# Substitutions in a minibinder against a Hymenobacter DUF6970 domain-containing protein

Target sequence: MKRILYFLLAGAASSLVSACDEVDIAKNTPTCIRTQTEEFARSAACTTDNRTIGASVKEYRFQGQTVYVLDQGSCISDGSAQVISENCQRLGFLGGFAGNTIINGESFDKAEYQRTIWQK

Starting minibinder, 92 residues: MNKILKKFVEKILKGKITKKEAKEYIKELSKEFEDVVVFLDKNPGYYNAAIKFKKDGKYYVLEVYSFYDEYQEIDPENASFSASSPHIAIKV

The site on this DUF6970 domain-containing protein included a loop running through Gly96, Phe97 and Ala98, a second loop around Ser77, and a surface formed by helix residue Phe40 and strand residues such as Leu70 and Phe93, with Arg90 nearby. All structures and outcomes here were computed rather than measured, so experiments might show different effects. Each trial was made on the working design, the best one up to that point, and compared with it.

## The Phe97 loop and the Phe40 surface

Trial 1 introduced E63F, after which the complex was predicted to be far less stable. Binder Glu63, on strand 3, had rested against target Gly96 and Phe97 and hydrogen-bonded to the backbone of Phe97 and Ala98. The variant could not be placed reliably on the target. A phenylalanine side chain cannot form those bonds, which probably explained the loss.

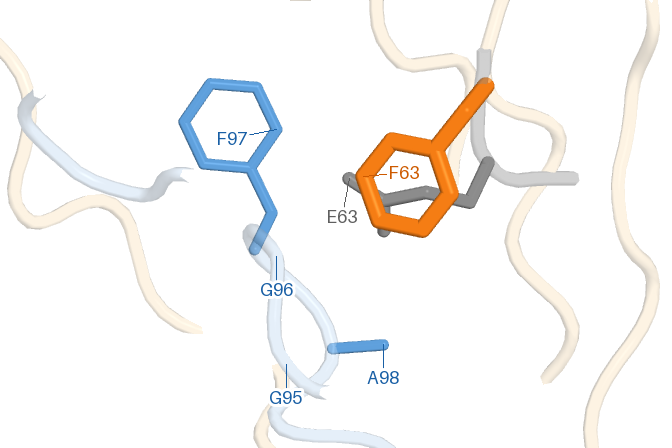
E63F beside target Gly95, Gly96, Phe97 and Ala98, with the old side chain gray, the new one orange and target residues blue. Dashes in these pictures mark polar contacts in a single prediction; the text counts only contacts that most of the models share.

Trial 2 paired D41I with A79G, which seemed to hurt predicted binding badly. Binder Asp41, on strand 1, had touched target Phe97, and binder Ala79, in a loop, had touched target Ala98. No dependable bound structure emerged. Isoleucine added a branched, nonpolar group and glycine removed a methyl, but their effects could not be separated.

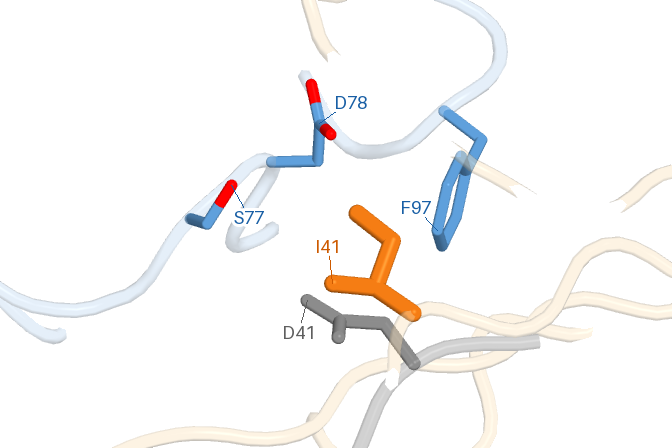
D41I with target Ser77, Asp78 and Phe97.

Trial 3 combined D41K and Y68F, and modelled binding improved. Binder Lys41 kept the contact with target Phe97. In a binder loop, Tyr68 had sat among target Phe40, Gln72, Ser80, Ala81, Gln82 and Phe93, hydrogen-bonding to the backbone of Leu70 and Ser80. Phe68 gave up those bonds and the Ser80 contact, and lay directly against Leu70. This partly aromatic pocket may suit a ring with no hydroxyl to bury, although either substitution could have supplied the gain. Both entered the working design.

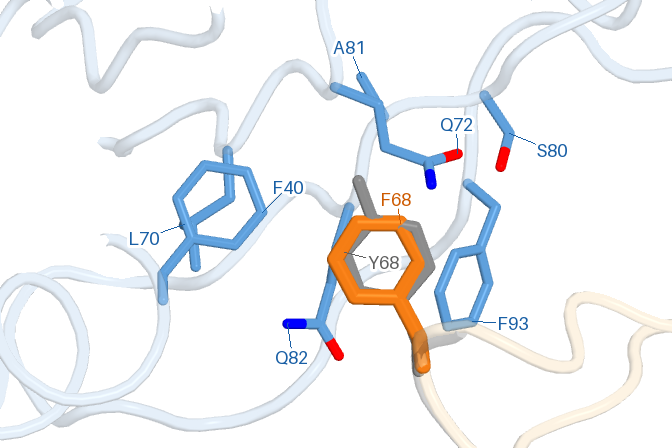
Y68F among target Phe40, Leu70, Gln72, Ser80, Ala81, Gln82 and Phe93.

Following K41H and A79Y in trial 4, the computed complex was much less stable. Binder Lys41 and Ala79 had met target Phe97 and Ala98, respectively. A ring at either position might have crowded that target loop, but the variant's placement was too uncertain to show this.

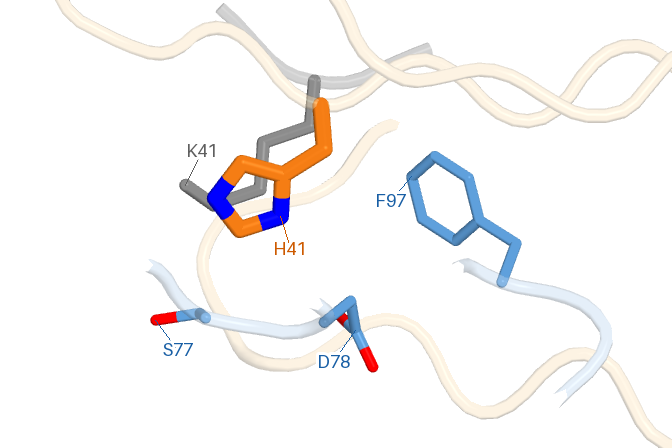
K41H near target Ser77, Asp78 and Phe97, with the variant laid onto the earlier design's pose.

Trial 5, V61Y with F67D, appeared to weaken predicted binding severely. Binder Val61, on strand 3, had only grazed target Ala98, whereas the binder's loop residue Phe67 had covered target Phe40, Ser43, Ala44 and Gln72. The variant had no trustworthy binding geometry. Replacing that ring with a short, charged group was a plausible cause, as was the added bulk at position 61.

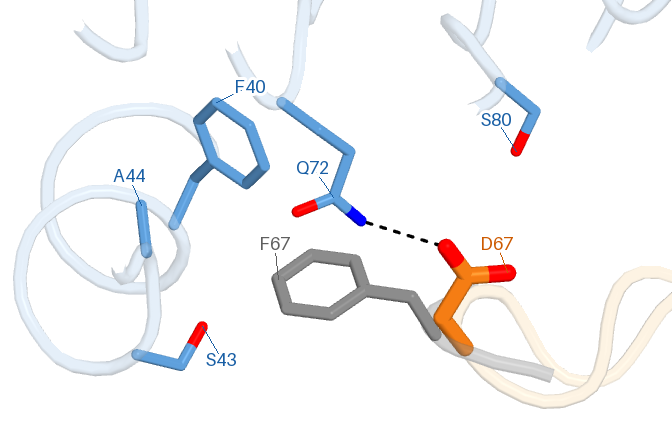
F67D with target Phe40, Ser43, Ala44, Gln72 and Ser80.

In trial 6, the variant carrying F39I and I74W was greatly impaired in modelled binding. Binder Phe39, on strand 1, had leaned on target Phe97, and the binder's loop residue Ile74 had contacted target Ala98 and Asn100. New contacts could not be assigned with confidence. Tryptophan may have been too large, or isoleucine the wrong shape beside Phe97.

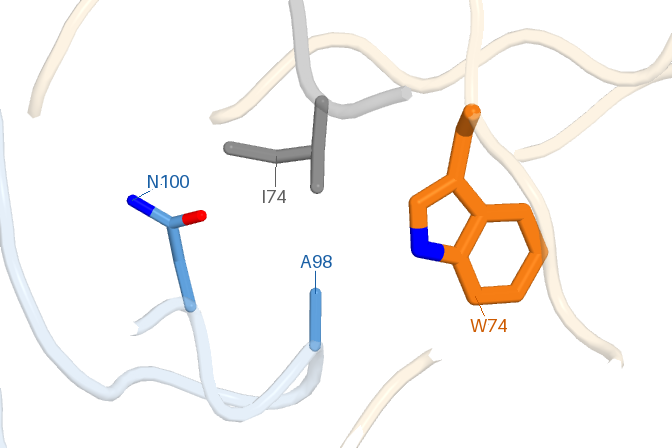
I74W near target Ala98 and Asn100, with the variant superimposed on the earlier design's pose.

## Around Arg90 and Phe93

Trial 7 made E70D, and the predicted complex became more stable. Binder Glu70, on strand 4, had lain against target Arg90 and Phe93 and formed a salt bridge with the arginine. Asp70 kept the bridge and the Phe93 contact without lying along Arg90, and the backbone of binder Tyr71 gained a hydrogen bond to that arginine. The shorter acid may have drawn Arg90 toward the binder's main chain. E70D was carried forward.

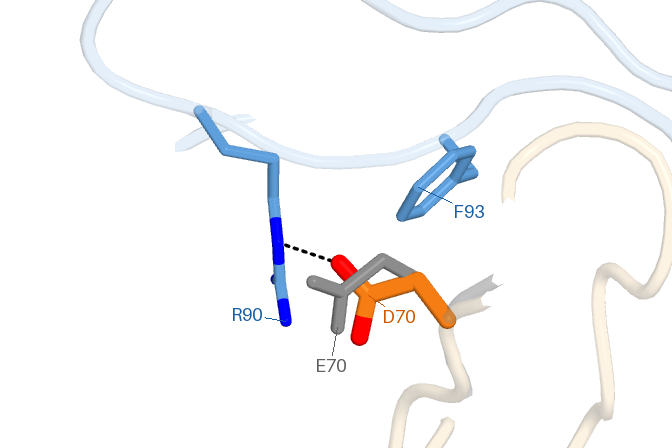
E70D with target Arg90 and Phe93.

Trial 8 joined N43Y and Y65N, which seemed to hurt computed binding. On binder strand 1, Asn43 had only brushed target Ile76, while Tyr43 rested on it and hydrogen-bonded to the backbone of target Ser77. On binder strand 3, Tyr65 had spanned target Ser80 and Phe93, but Asn65 reached only Phe93. Hydrogen bonds from binder Asn48 to the target Ser77 backbone and from binder Tyr71 to target Arg90 also disappeared. These losses apparently outweighed the new contacts.

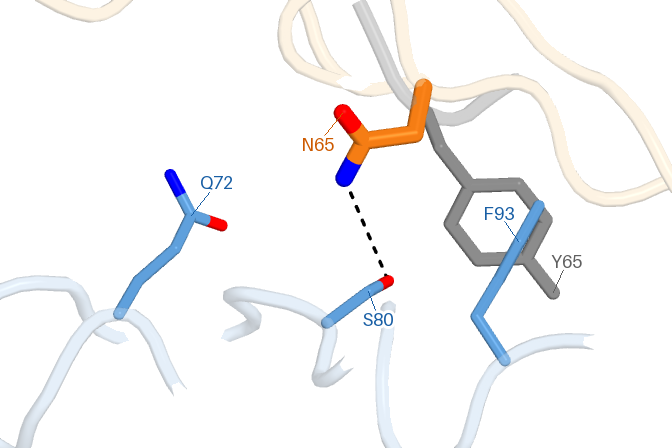
Y65N with target Gln72, Ser80 and Phe93.

## From Phe93 to Ala98

With F39L in trial 9, predicted binding was essentially unchanged. Binder Leu39 contacted target Phe97 as Phe39 had, suggesting that a suitably shaped nonpolar side chain was enough here without an aromatic ring. The working design kept Phe39.

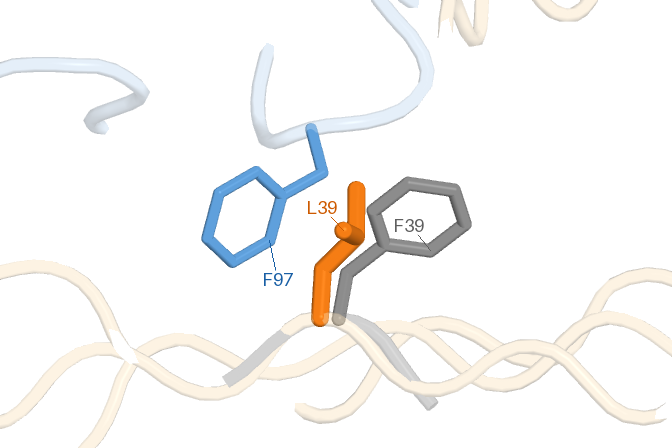
F39L beside target Phe97.

Following Y65N and F68Y in trial 10, the modelled complex was far less stable. Binder Asn65 again lost target Ser80. Binder Tyr68 recovered its hydrogen bonds to the target Leu70 and Ser80 backbone but lost the packing against Phe40, Leu70 and Ala81. Target Arg90 bonded to the backbone of binder Tyr68 and Asp69 instead of Tyr71. Binder Asn48 also lost its bond to target Ser77, and binder Phe67 left target Ala44. The binder loop seemed to have shifted, gaining polar contacts at the expense of nonpolar fit.

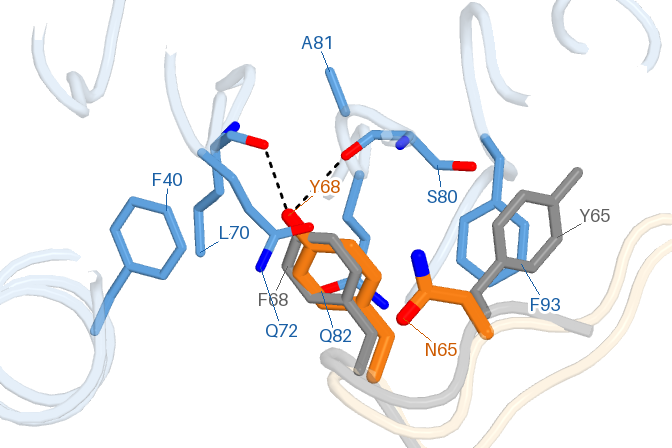
F68Y and Y65N among target Phe40, Leu70, Gln72, Ser80, Ala81, Gln82 and Phe93.

Trial 11, E63F with A83G, appeared very damaging to predicted binding, and no reliable complex was obtained. Binder Ala83, in a loop, had made no lasting contact with the target, while binder Glu63 had held the backbone of target Phe97 and Ala98. Given trial 1, E63F was probably sufficient to explain the result.

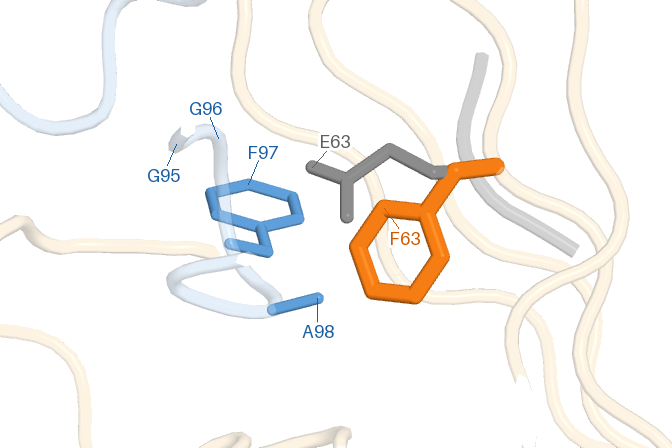
E63F with target Gly95, Gly96, Phe97 and Ala98.

In trial 12, the A79R variant was strongly impaired in computed binding. Binder Ala79 had sat against target Ala98, but Arg79 found no consistent partner. The bonds from binder Asn48 to target Ser77 and from binder Tyr71 to target Arg90 were lost too. A long, charged side chain probably did not fit where the methyl had, disturbing the wider interface.

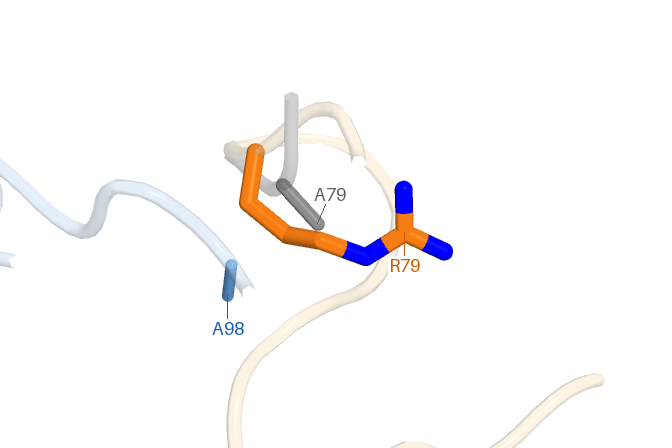
A79R beside target Ala98.

Trial 13 made Y65N alone, leaving the predicted complex less stable. Binder Asn65 kept target Phe93 but lost Ser80. Binder Phe68 parted from target Ala81, and binder Asn48 and Tyr71 again lost their bonds to target Ser77 and Arg90. Tyr65 therefore seemed to support contacts beyond its own. The drop was smaller than in trial 10, implying that F68Y had added a cost there.

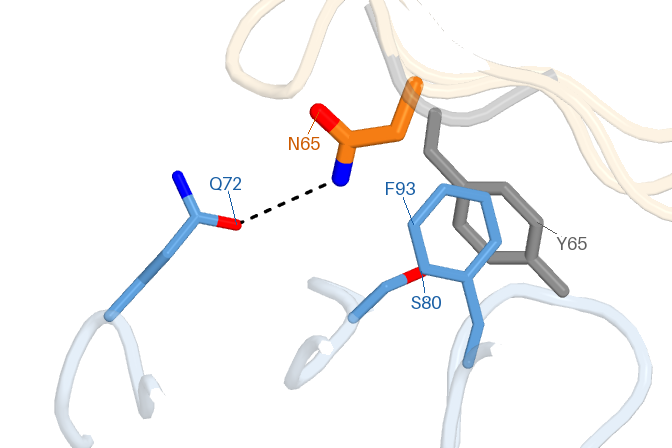
Y65N near target Gln72, Ser80 and Phe93.

Trial 14 coupled F39Y to Y65N and seemed to hurt modelled binding. Binder Tyr39 still met target Phe97, and binder Asn65 touched only target Phe93. The backbone of binder Phe68 and Asp69 gained bonds to target Arg90, but binder Asn48, Phe67 and Phe68 lost their respective interactions with target Ser77, Ala44 and Ala81. The outcome resembled that of Y65N alone, with no evident rescue by the hydroxyl at position 39.

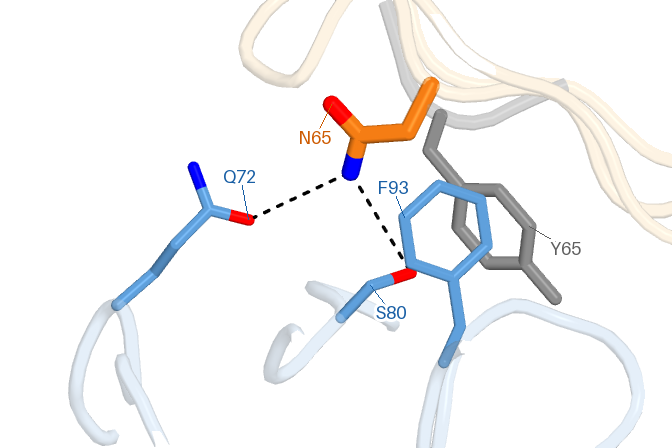
Y65N alongside target Gln72, Ser80 and Phe93.

Trial 15 applied E63F alone to the working design, and predicted binding was severely impaired. Once more the binder had no well-defined position on the target. The substitutions adopted since trial 1 apparently could not make up for the bonds between binder Glu63 and the backbone of target Phe97 and Ala98.

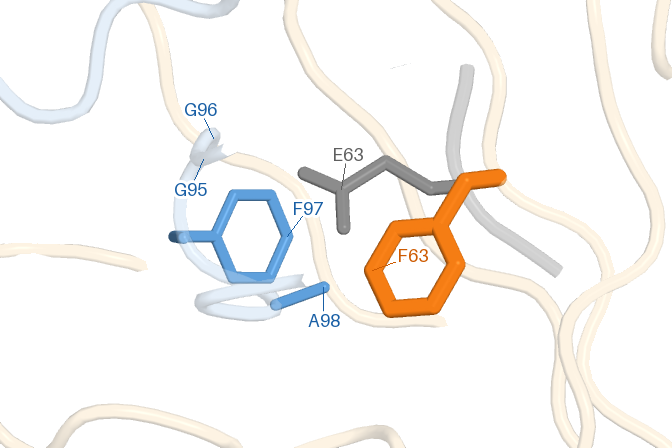
E63F near target Gly95, Gly96, Phe97 and Ala98.

## The Phe40 pocket and the loops at Ser77 and Ala98

Following F68Y and N78M in trial 16, the computed complex was much less stable. Binder Phe68 had filled the pocket lined by target Phe40, Leu70 and Phe93, and the binder's loop residue Asn78 had touched target Ile102. The variant's contacts were too uncertain to read. The result fitted a preference for phenylalanine at position 68, though Met78 could also have been responsible.

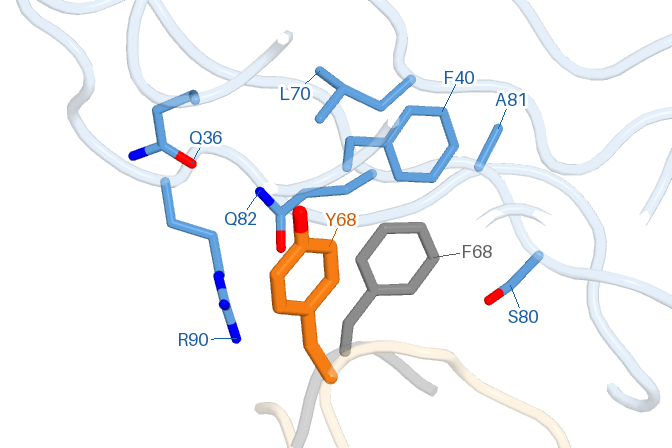
F68Y among target Gln36, Phe40, Leu70, Ser80, Ala81, Gln82 and Arg90.

Trial 17, Y46G with S80N, seemed to help predicted binding. On binder strand 2, Tyr46 had hydrogen-bonded to target Gln72, whereas Gly46 made no persistent contact. In a binder loop, Asn80 kept the backbone-to-backbone bond that Ser80 had made with target Ala98. Elsewhere, binder Lys41 moved from target Phe97 to Ser77, and binder His87 also left Phe97. Binder Asn43 settled against target Ile76 and bonded to the Ser77 backbone. Removing the tyrosine may have let strand 1 approach that target loop, but neither substitution was tested alone. Both were carried forward.

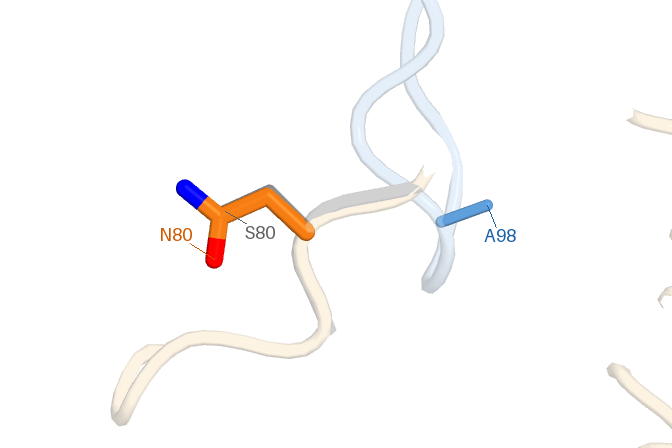
S80N beside target Ala98.

In trial 18, the I74H variant was greatly impaired in modelled binding. Binder His74 touched target Ala98 and Asn100 just as Ile74 had, so the local contacts did not explain the drop. However, binder Phe68, Asn78 and Ile88 lost contact with target Ala81, Ile102 and Phe97, respectively. A flat, polar ring in place of a branched hydrocarbon may have changed how the binder sat.

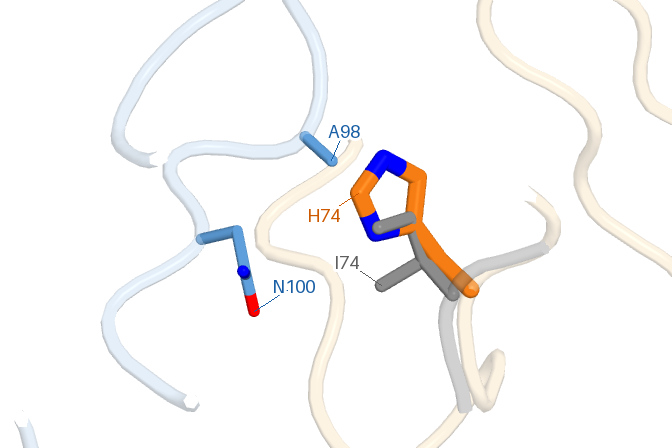
I74H with target Ala98 and Asn100.

## The whole interface

The best design came from trial 17. It carried D41K, Y46G, Y68F, E70D and S80N, had a confidently modelled interface, and was predicted to bind far better than the starting minibinder.

Final sequence: MNKILKKFVEKILKGKITKKEAKEYIKELSKEFEDVVVFLKKNPGGYNAAIKFKKDGKYYVLEVYSFFDDYQEIDPENANFSASSPHIAIKV

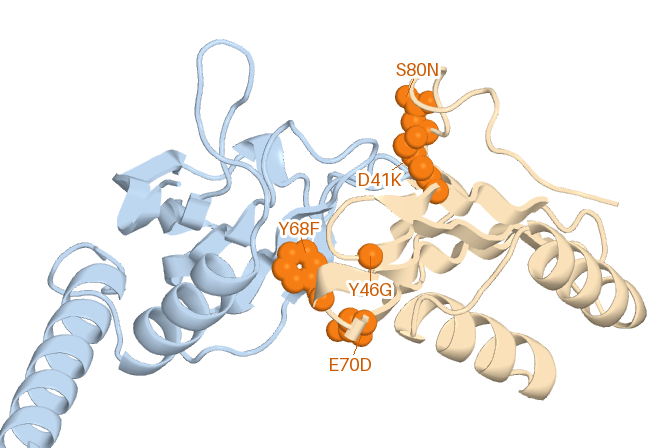
The whole final complex, with the target pale blue, the binder pale orange and side chains that differ from the start as orange spheres.

At the target's Phe97 loop, the predictions favored backbone hydrogen bonds surrounded by close nonpolar contact. On the binder, that meant glutamate at position 63, phenylalanine or leucine at 39, a branched isoleucine at 74 and a small alanine at 79. Binder Ala50, Phe81 and Ile88 also bordered Phe97 but were never varied.

Across target Phe40 and Phe93, the predictions favored an aromatic cluster of binder Tyr65, Phe67 and Phe68, although the evidence for the last two came from paired substitutions. Target Arg90 was better matched by aspartate than by glutamate at binder position 70. The target's Ser77 loop was met by the polar side chains of binder Lys41, Asn43 and Asn48 in the design carrying Gly46 and Asn80.

The clearest things to avoid in the binder were phenylalanine at 63, asparagine at 65, histidine at 74 and arginine at 79, each of which weakened predicted binding on its own. In these models, new hydrogen bonds did not compensate for loosening the aromatic cluster.